# An antibody Fv against the NURF301-like bromodomain

Our target was the bromodomain of the nucleosome-remodeling factor subunit NURF301-like from Caenorhabditis elegans: QLTRADYTHVFELLELLLEHRMSTPFRNPVDLNEFPDYEKFIKKPMDLSTITKKVERTEYLYLSQFVNDVNQMFENAKTYNPKGNAVFKCAETMQEVFDKKLIDV

We began with this Fv, numbered sequentially along each chain: VH: QVQLQQSRAELARPGASVKMSCKASGYIFTDSQMQWVKQRPGQALEWIGYINPKNDNTKNNQKFKDKATLTADKSSSTAYMQLSSLTSDDSAVYYCARLGLLRSYWGQGTTLTVSS VL: DIVLTQSPAILSVTPGDSVSLSCRASQSVKINLHWYQQRSHESPRLLITYVSILASGIPSRFSGNGSGTDFTLNINSVETEDFGMYFCQQRLSEVITFGGGTKLEIK

Folding the sequences together gives this model.
């Protein structure tokens, strides 16, 4: 289960992602009015605001559940957007930043 | 470097309105909510509300619903707060703030004095 | 709204003393409890976030603990720059509330 030290690491990872200049596409849920076909392709929407609320409400029991949601968020972006698209590139960069910091912690 | 620069001190008469500003730099203005906080001399901080500059959505503390109007100008990365129907109870320092998870960023404060 | 009640209102100490400041919430805020310091004529400064996590640049003499409704800010060996106001804050929902503050003053 998540320890007190794990929560410190989780908030550090979230702050790293939220403060990154490429975080904009991931800060809030995808707007279905803007992208009406999104739910056809993406079965588990995920974003940084939802992840943050889940952490704050202690809804993750294990670090792996948190990591899975972050990975799901980036995978969604790579699934919905064509390779080379700006959002796809943001997801690639942000995933690398997250993976590097996750190992270092 | 995140910075929040607030407008100069205001002197106003009862019943008037004032509009103060908070210019943001060092981050993408539309990515974060801007909070507004009131502090009367020697007293606690009171949350007024926030604005989301991306879509102009606001949420106000019920106490300030008819007192404070929050707006933002994306092109200048500036948030505004207008206070209406001023009374002596409105004399205070007003802060803008961007609240992160592990860091917070506050403006230097704008002092409003309401006197007859 | 979630009411945060701080005690004591005023705490008079000599530099080198260790002190604890209390913040009580009217309902559970889980881990969403933060502490700010405000020195005279300055903007608030984040000290502790999410109960116990030290904010960037905050010395280790500051610590926090608690959960749910009862929270404590500890200052081990108060230094002269520590005098001022201390506020707790919660942000569990979009509605932010602050405690009434504790003034830490020189004896």
């Amino acid at each position: 289960q998540l320890t007190r030290a794990d929560y410190t690491h989780v908030f550090e990872l979230l702050e790293l992602l939220l403060e990154h200049r490429m975080s904009t596409p991931f800060r809030n849920p995808v707007d279905l009015n803007e992208f009406p076909d999104y739910e056809k392709f993406i079965k588990k929407p995920m974003d940084l605001s939802t992840i943050t609320k889940k952490v704050e409400r202690t809804e993750y029991l294990y670090l792996s559940q948190f990591v899975n949601d972050v990975n799901q968020m980036f995978e969604n972006a790579k699934t919905y957007n064509p390779k080379g698209n700006a959002v796809f590139k943001c997801a690639e960069t942000m995933q690398e930043v997250f993976d590097k910091k996750l190992i270092d912690v | 470097q995140v910075q929040l620069q607030q407008s100069r001190a205001e002197l106003a008469r009862p019943g008037a309105s004032v509009k103060m500003s908070c210019k943001a730099s060092g981050y993408i203005f539309t990515d974060s909510q801007m909070q507004w906080v009131k502090q009367r001399p020697g007293q606690a901080l009171e949350w007024i509300g926030y604005i989301n500059p991306k879509n102009d959505n606001t949420k106000n503390n019920q106490k300030f619903k008819d007192k404070a109007t929050l707006t933002a100008d994306k092109s200048s990365s500036t948030a505004y707060m207008q206070l209406s129907s001023l009374t002596s109870d409105d004399s205070a320092v007003y802060y803008c703030a961007r609240l992160g998870l592990l860091r917070s960023y506050w403006g230097q404060g704008t002092t409003l004095t309401v006197s007859s | 709204d979630i009411v945060l009640t701080q005690s004591p209102a005023i705490l008079s100490v000599t530099p080198g003393d260790s002190v604890s400041l209390s913040c009580r919430a009217s309902q559970s805020v889980k881990i969403n409890l933060h502490w700010y310091q405000q020195r005279s004529h300055e903007s608030p400064r984040l000290l502790i976030t999410y109960v116990s996590i030290l904010a960037s640049g905050i010395p280790s003499r500051f610590s926090g603990n608690g959960s749910g409704t009862d929270f404590t800010l500890n200052i081990n060996s108060v230094e002269t720059e520590d005098f001022g106001m201390y506020f707790c804050q919660q942000r569990l929902s979009e509605v932010i509330t602050f405690g009434g503050g504790t003034k830490l003053e020189i004896k």

Every structure and outcome here was predicted by computation, and none was measured.

## CDR-L2 and CDR-H1

Our first swap was light-chain S52Y, at a serine that hydrogen-bonded to target Arg4. Compared with the starting design, it was predicted to enhance affinity, and it became our baseline. The tyrosine lay against Arg4, which now hydrogen-bonded to light-chain Asn65 in the framework. The ring probably offered the long arginine a broader surface to rest on.

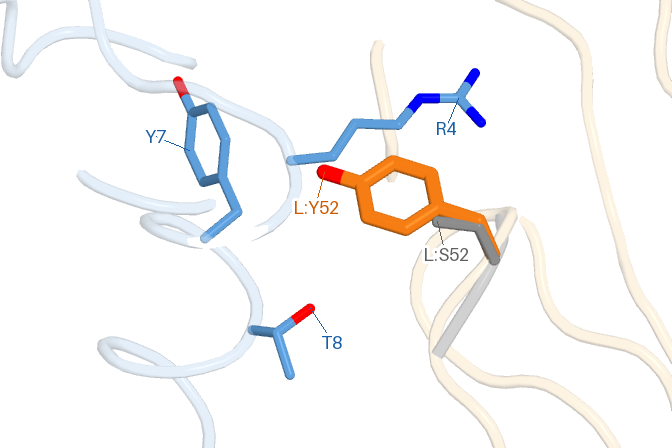
Light-chain S52Y is shown with target Arg4, Tyr7 and Thr8, with the old side chain gray, the new one orange and the target's residues blue. In every panel, a dashed line is a polar contact in that particular model; a bond that most other predictions lack is treated as absent in the text.

Next came heavy-chain D31H. The aspartate touched target Thr24 and Arg27, hydrogen-bonding to the first and, through its backbone, to the second. Predicted binding was better than the baseline's, so we carried both swaps forward. Histidine kept both bonds, while Arg27 lost a hydrogen bond to heavy-chain Ser32 and no longer sat close to heavy-chain Arg98. Separating those positive charges may have helped.

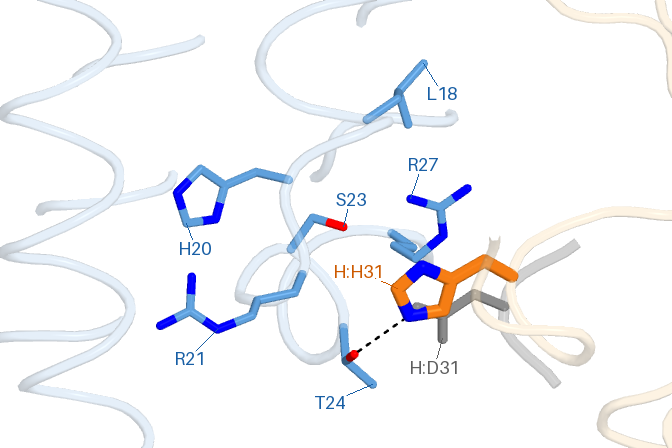
Heavy-chain D31H is shown with target Arg21, Thr24 and Arg27.

Light-chain Y50F changed a tyrosine that leaned on target Phe11 and Glu56 and hydrogen-bonded to the latter. The swap compromised predicted affinity. Phenylalanine still touched both residues, but the bond was gone, and light-chain Ile31 lost contact with Glu56. That suggested a role for the hydroxyl itself.

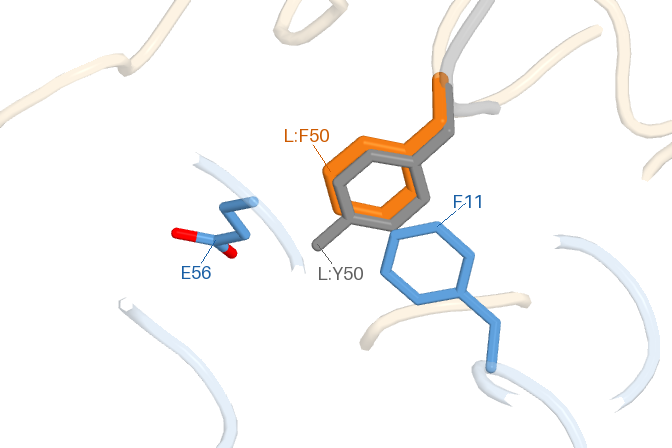
Light-chain Y50F appears beside target Phe11 and Glu56.

Light-chain Y52E put an acid in place of the ring resting on target Arg4. With this swap, affinity was expected to fall steeply. Glutamate touched Arg4 without forming a salt bridge, and the bond from light-chain Asn65 disappeared. Opposite charge was apparently no substitute for the ring.

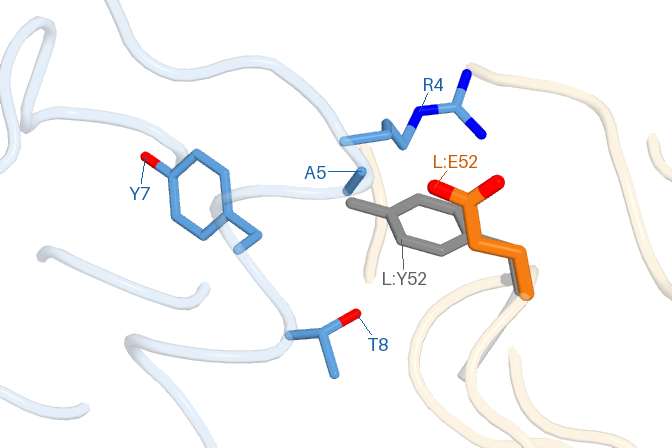
Light-chain Y52E appears with target Arg4, Tyr7 and Thr8.

Light-chain Y50D replaced the tyrosine spanning target Phe11 and Glu56. Against the baseline, it was predicted to reduce affinity greatly. The Fv could not be placed reliably, so we had no contacts to read. Plausibly, aspartate both left Phe11 uncovered and repelled Glu56.

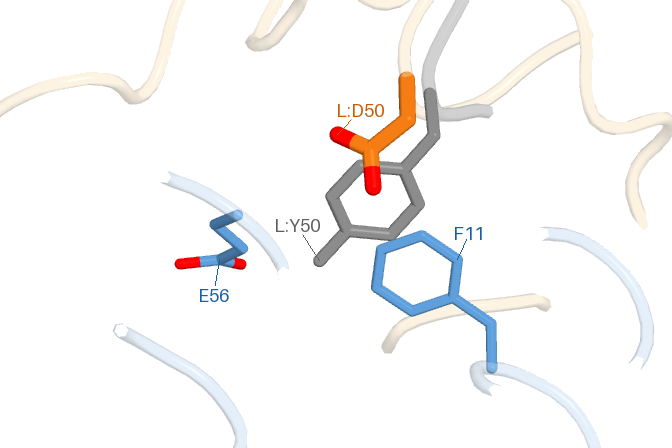
Light-chain Y50D is laid onto the earlier design's pose, beside target Phe11 and Glu56.

In the same loop, light-chain I53E changed an isoleucine nestled against target Thr8 and Phe11. Modelled binding was worse than the baseline's. Glutamate kept both contacts and added a hydrogen bond to Thr8, but light-chain Asn65 let go of target Arg4. A charge beside a hydrophobic ring probably cost more than the new bond repaid.

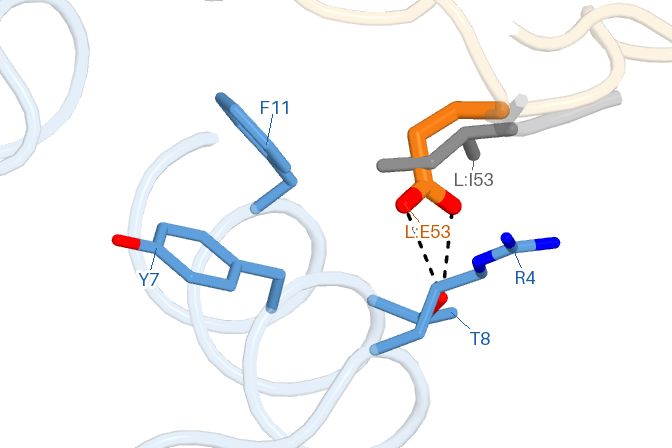
Light-chain I53E is shown with target Arg4, Thr8 and Phe11.

## CDR-H2 and CDR-H3

Heavy-chain K54S shortened a lysine that only grazed target Asn28. The swap left predicted affinity about the same, and we kept the lysine. Serine made no lasting contact, so this position seemed to contribute little.

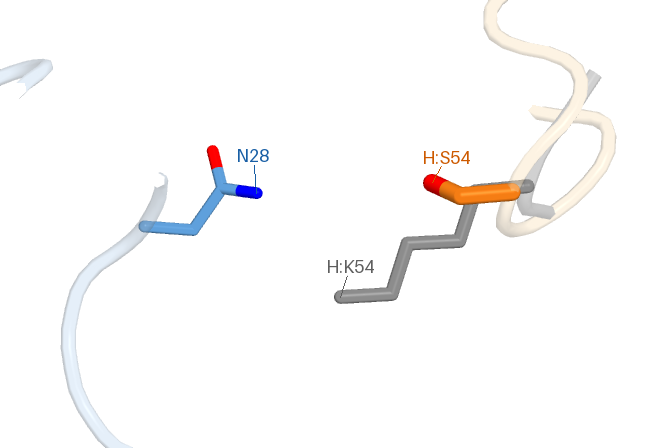
Heavy-chain K54S appears with target Asn28.

Heavy-chain L101W enlarged a leucine that sat against target Phe11, Leu14 and Leu18, its backbone bonded to target Glu15. Here, affinity was expected to drop sharply. Tryptophan reached further, touching target Thr52 and hydrogen-bonding to Glu56, but other contacts changed too. Heavy-chain His31 traded its bond to target Thr24 for one to the Leu18 backbone, heavy-chain Leu102 lost its packing against Glu15, and light-chain Lys30 lost its packing against target Arg57. The bulky ring likely unsettled the surrounding fit.

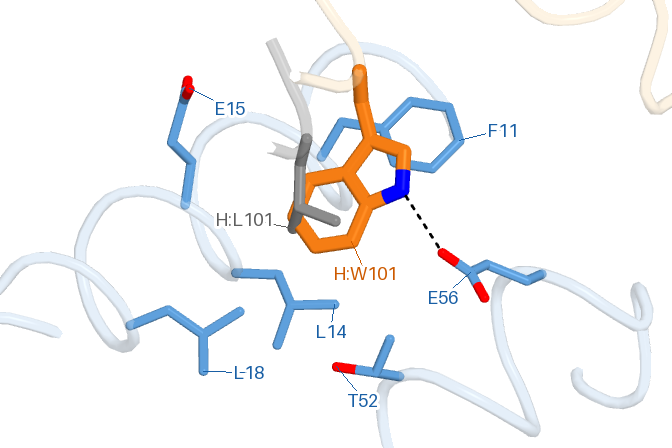
Heavy-chain L101W is shown among target Phe11, Leu14, Glu15, Leu18, Thr52 and Glu56.

## Around target Arg4, Arg27 and Glu56

Light-chain Y52D took us back to the tyrosine lying on target Arg4. Relative to the baseline, it was predicted to reduce affinity. Aspartate did form a salt bridge with Arg4, yet the light-chain Asn65 bond was lost again. Of the residues tried here, only tyrosine supported that bond, which may partly explain its advantage.

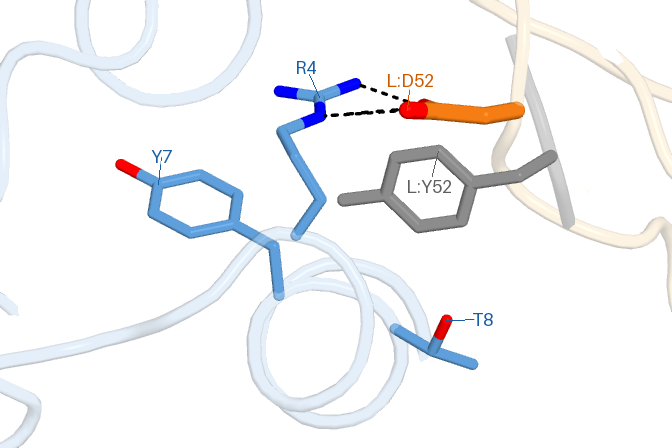
Light-chain Y52D appears with target Arg4, Tyr7 and Thr8.

Light-chain Y50L set a leucine where tyrosine had covered target Phe11 and bonded to Glu56. Computed binding was far worse than the baseline's, and no dependable arrangement of the complex emerged. Being hydrophobic was apparently not enough at this position.

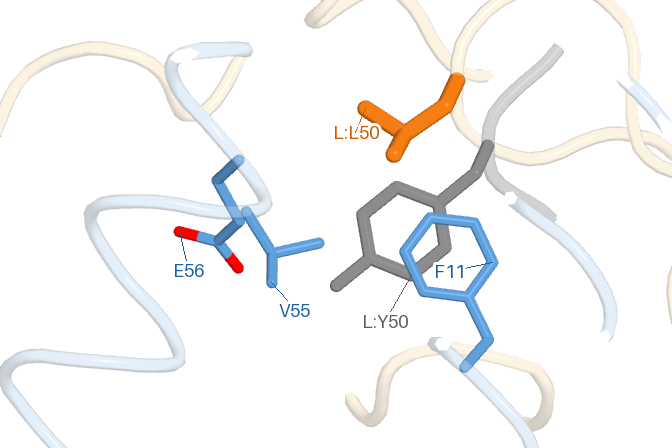
Light-chain Y50L is shown with target Phe11, Val55 and Glu56.

Heavy-chain H31E replaced the histidine that bonded to target Thr24 and rested on Arg27. The swap weakened predicted affinity. Glutamate touched both and made a salt bridge with Arg27, but gave up the Thr24 hydrogen bond. Since aspartate had that bond and also trailed histidine, the site seemed to disfavor acids.

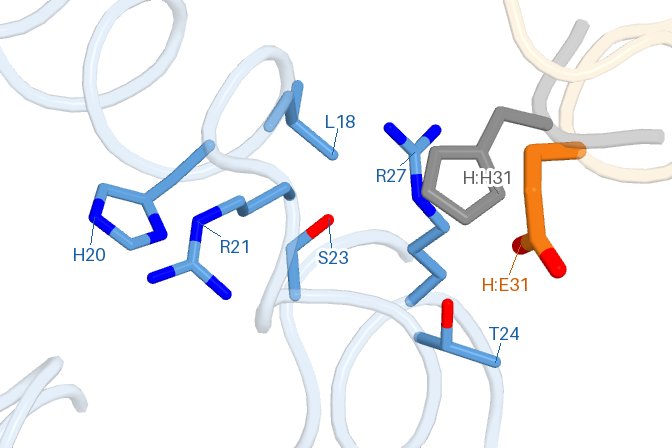
Heavy-chain H31E appears with target Arg21, Thr24 and Arg27.

In CDR-L1, light-chain I31L reshaped a side chain touching target Tyr7, Phe11, Glu56 and Thr58. With leucine there, affinity was expected to decrease. Only the Tyr7 and Thr58 contacts survived, and light-chain Asn65 lost its bond to target Arg4. Isoleucine's branch near the backbone probably fitted this surface more closely.

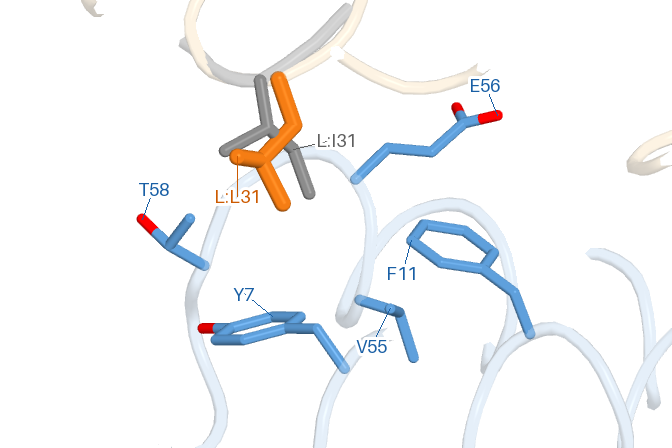
Light-chain I31L is shown among target Tyr7, Phe11, Glu56 and Thr58.

Light-chain Y50P exchanged the tyrosine on target Phe11 and Glu56 for proline. Compared with the baseline, it was predicted to lower affinity. Proline still met Phe11, but neither it nor light-chain Ile31 reached Glu56, a likely source of the loss. The contacts did not explain why proline cost less than leucine.

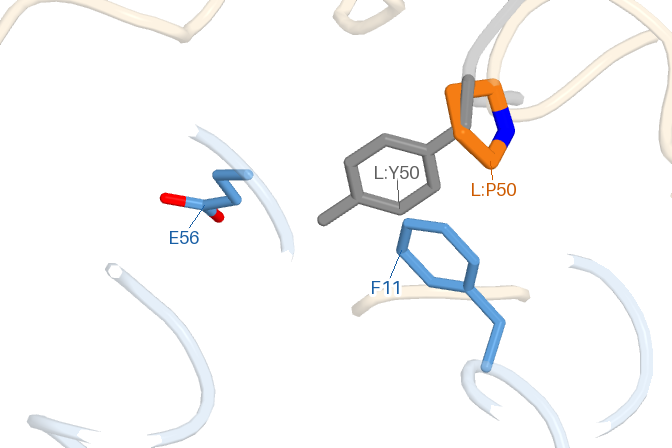
Light-chain Y50P appears beside target Phe11 and Glu56.

Heavy-chain H31F put a different ring where histidine engaged target Thr24 and Arg27. Predicted binding was on par with the baseline's, and histidine stayed. Phenylalanine kept the Arg27 contacts and reached target Arg21, while the Thr24 bond vanished, as did the backbone bond from heavy-chain Leu101 to target Glu15. The added packing may have balanced those losses.

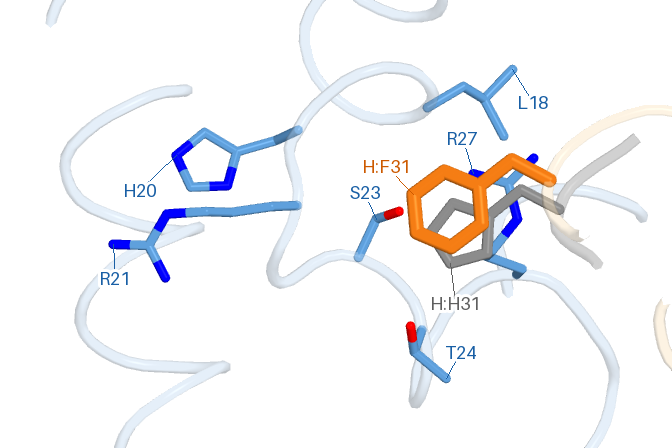
Heavy-chain H31F is shown with target Arg21, Thr24 and Arg27.

## The target helix bearing Phe11 and Glu15

Heavy-chain L102Y changed a leucine lying along target Phe11, Glu12 and Glu15, its backbone bonded to Glu15. The swap severely compromised predicted affinity. Tyrosine kept the packing and hydrogen-bonded to the backbone of target Thr8, but lost the Glu15 bond. The ring may have strained the loop, though the contacts hardly accounted for so large a drop.

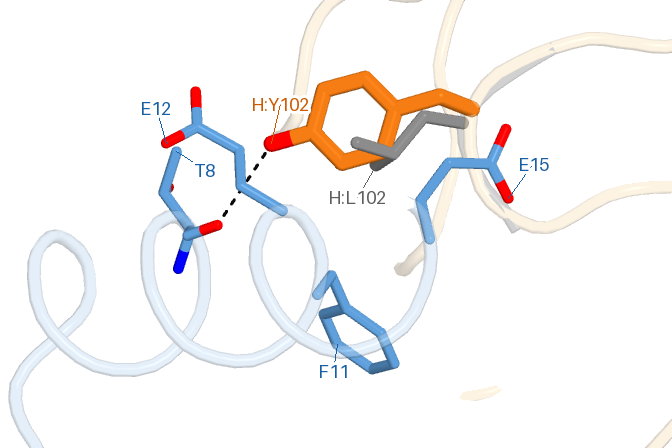
Heavy-chain L102Y appears with target Thr8, Phe11, Glu12 and Glu15.

Light-chain Y50I replaced the tyrosine bridging target Phe11 and Glu56. With this variant, affinity was expected to fall a long way. Isoleucine touched only Phe11, light-chain Ile31 lost both Phe11 and Glu56, and heavy-chain Leu101 lost its backbone bond to target Glu15. The tyrosine thus seemed to help seat the neighboring loops.

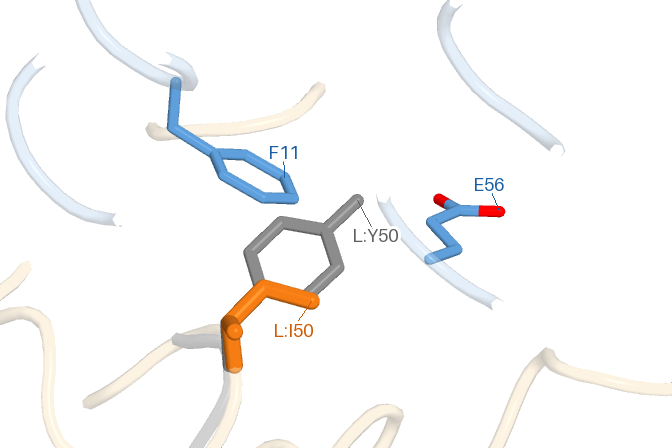
Light-chain Y50I is shown beside target Phe11 and Glu56.

Heavy-chain G100T added a side chain where glycine scarcely brushed target Glu15. Against the baseline, it was predicted to enhance affinity, and we kept it. Threonine hydrogen-bonded to Glu15 and heavy-chain Leu101 settled against that glutamate, while heavy-chain Arg103 lost its salt bridge to it. A short hydroxyl donor may have held the acid more snugly than a flexible arginine.

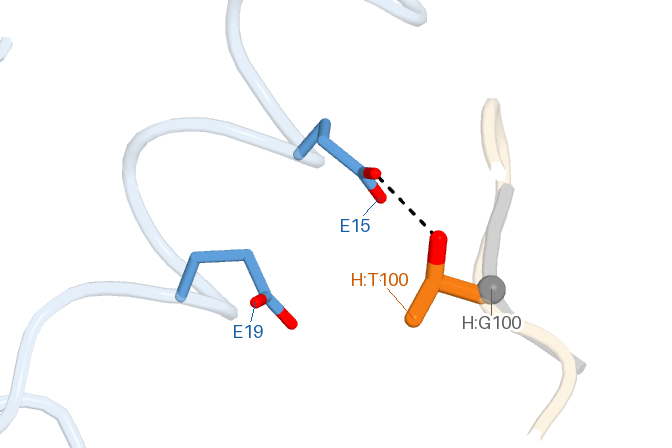
Heavy-chain G100T appears with target Glu15 and Glu19.

## The whole interface

Our best design combined light-chain S52Y with heavy-chain D31H and G100T. It was predicted to bind far better than the start, with a confidently modelled interface: VH: QVQLQQSRAELARPGASVKMSCKASGYIFTHSQMQWVKQRPGQALEWIGYINPKNDNTKNNQKFKDKATLTADKSSSTAYMQLSSLTSDDSAVYYCARLTLLRSYWGQGTTLTVSS VL: DIVLTQSPAILSVTPGDSVSLSCRASQSVKINLHWYQQRSHESPRLLITYVYILASGIPSRFSGNGSGTDFTLNINSVETEDFGMYFCQQRLSEVITFGGGTKLEIK

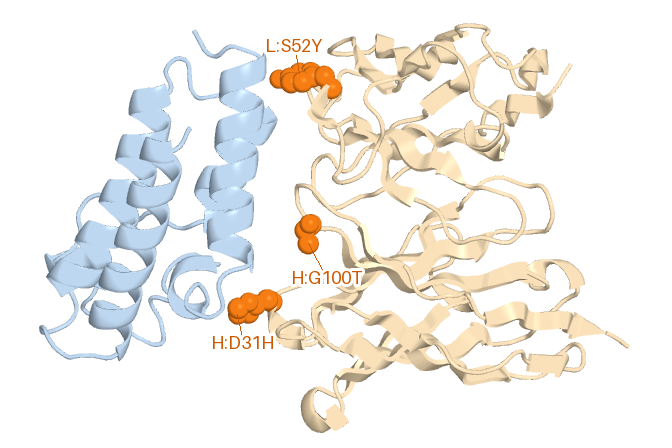
The final complex shows the target in pale blue and the binder in pale orange, with side chains that differ from the start as orange spheres.

So what did this target want? Around target Phe11, the predictions favored closely fitting hydrophobic side chains: leucines at heavy-chain 101 and 102, and isoleucines at light-chain 31 and 53. At light-chain 50 they preferred tyrosine to every alternative tried, with its ring on Phe11 and its hydroxyl on target Glu56.

Around that core, they favored tyrosine at light-chain 52 against target Arg4, histidine or phenylalanine at heavy-chain 31 against target Arg27, and threonine at heavy-chain 100 as a hydrogen-bond donor to target Glu15.

They argued against large aromatics in place of the CDR-H3 leucines, against acids beside target Phe11, and against acids facing target Arg4 or Arg27, even when a salt bridge formed.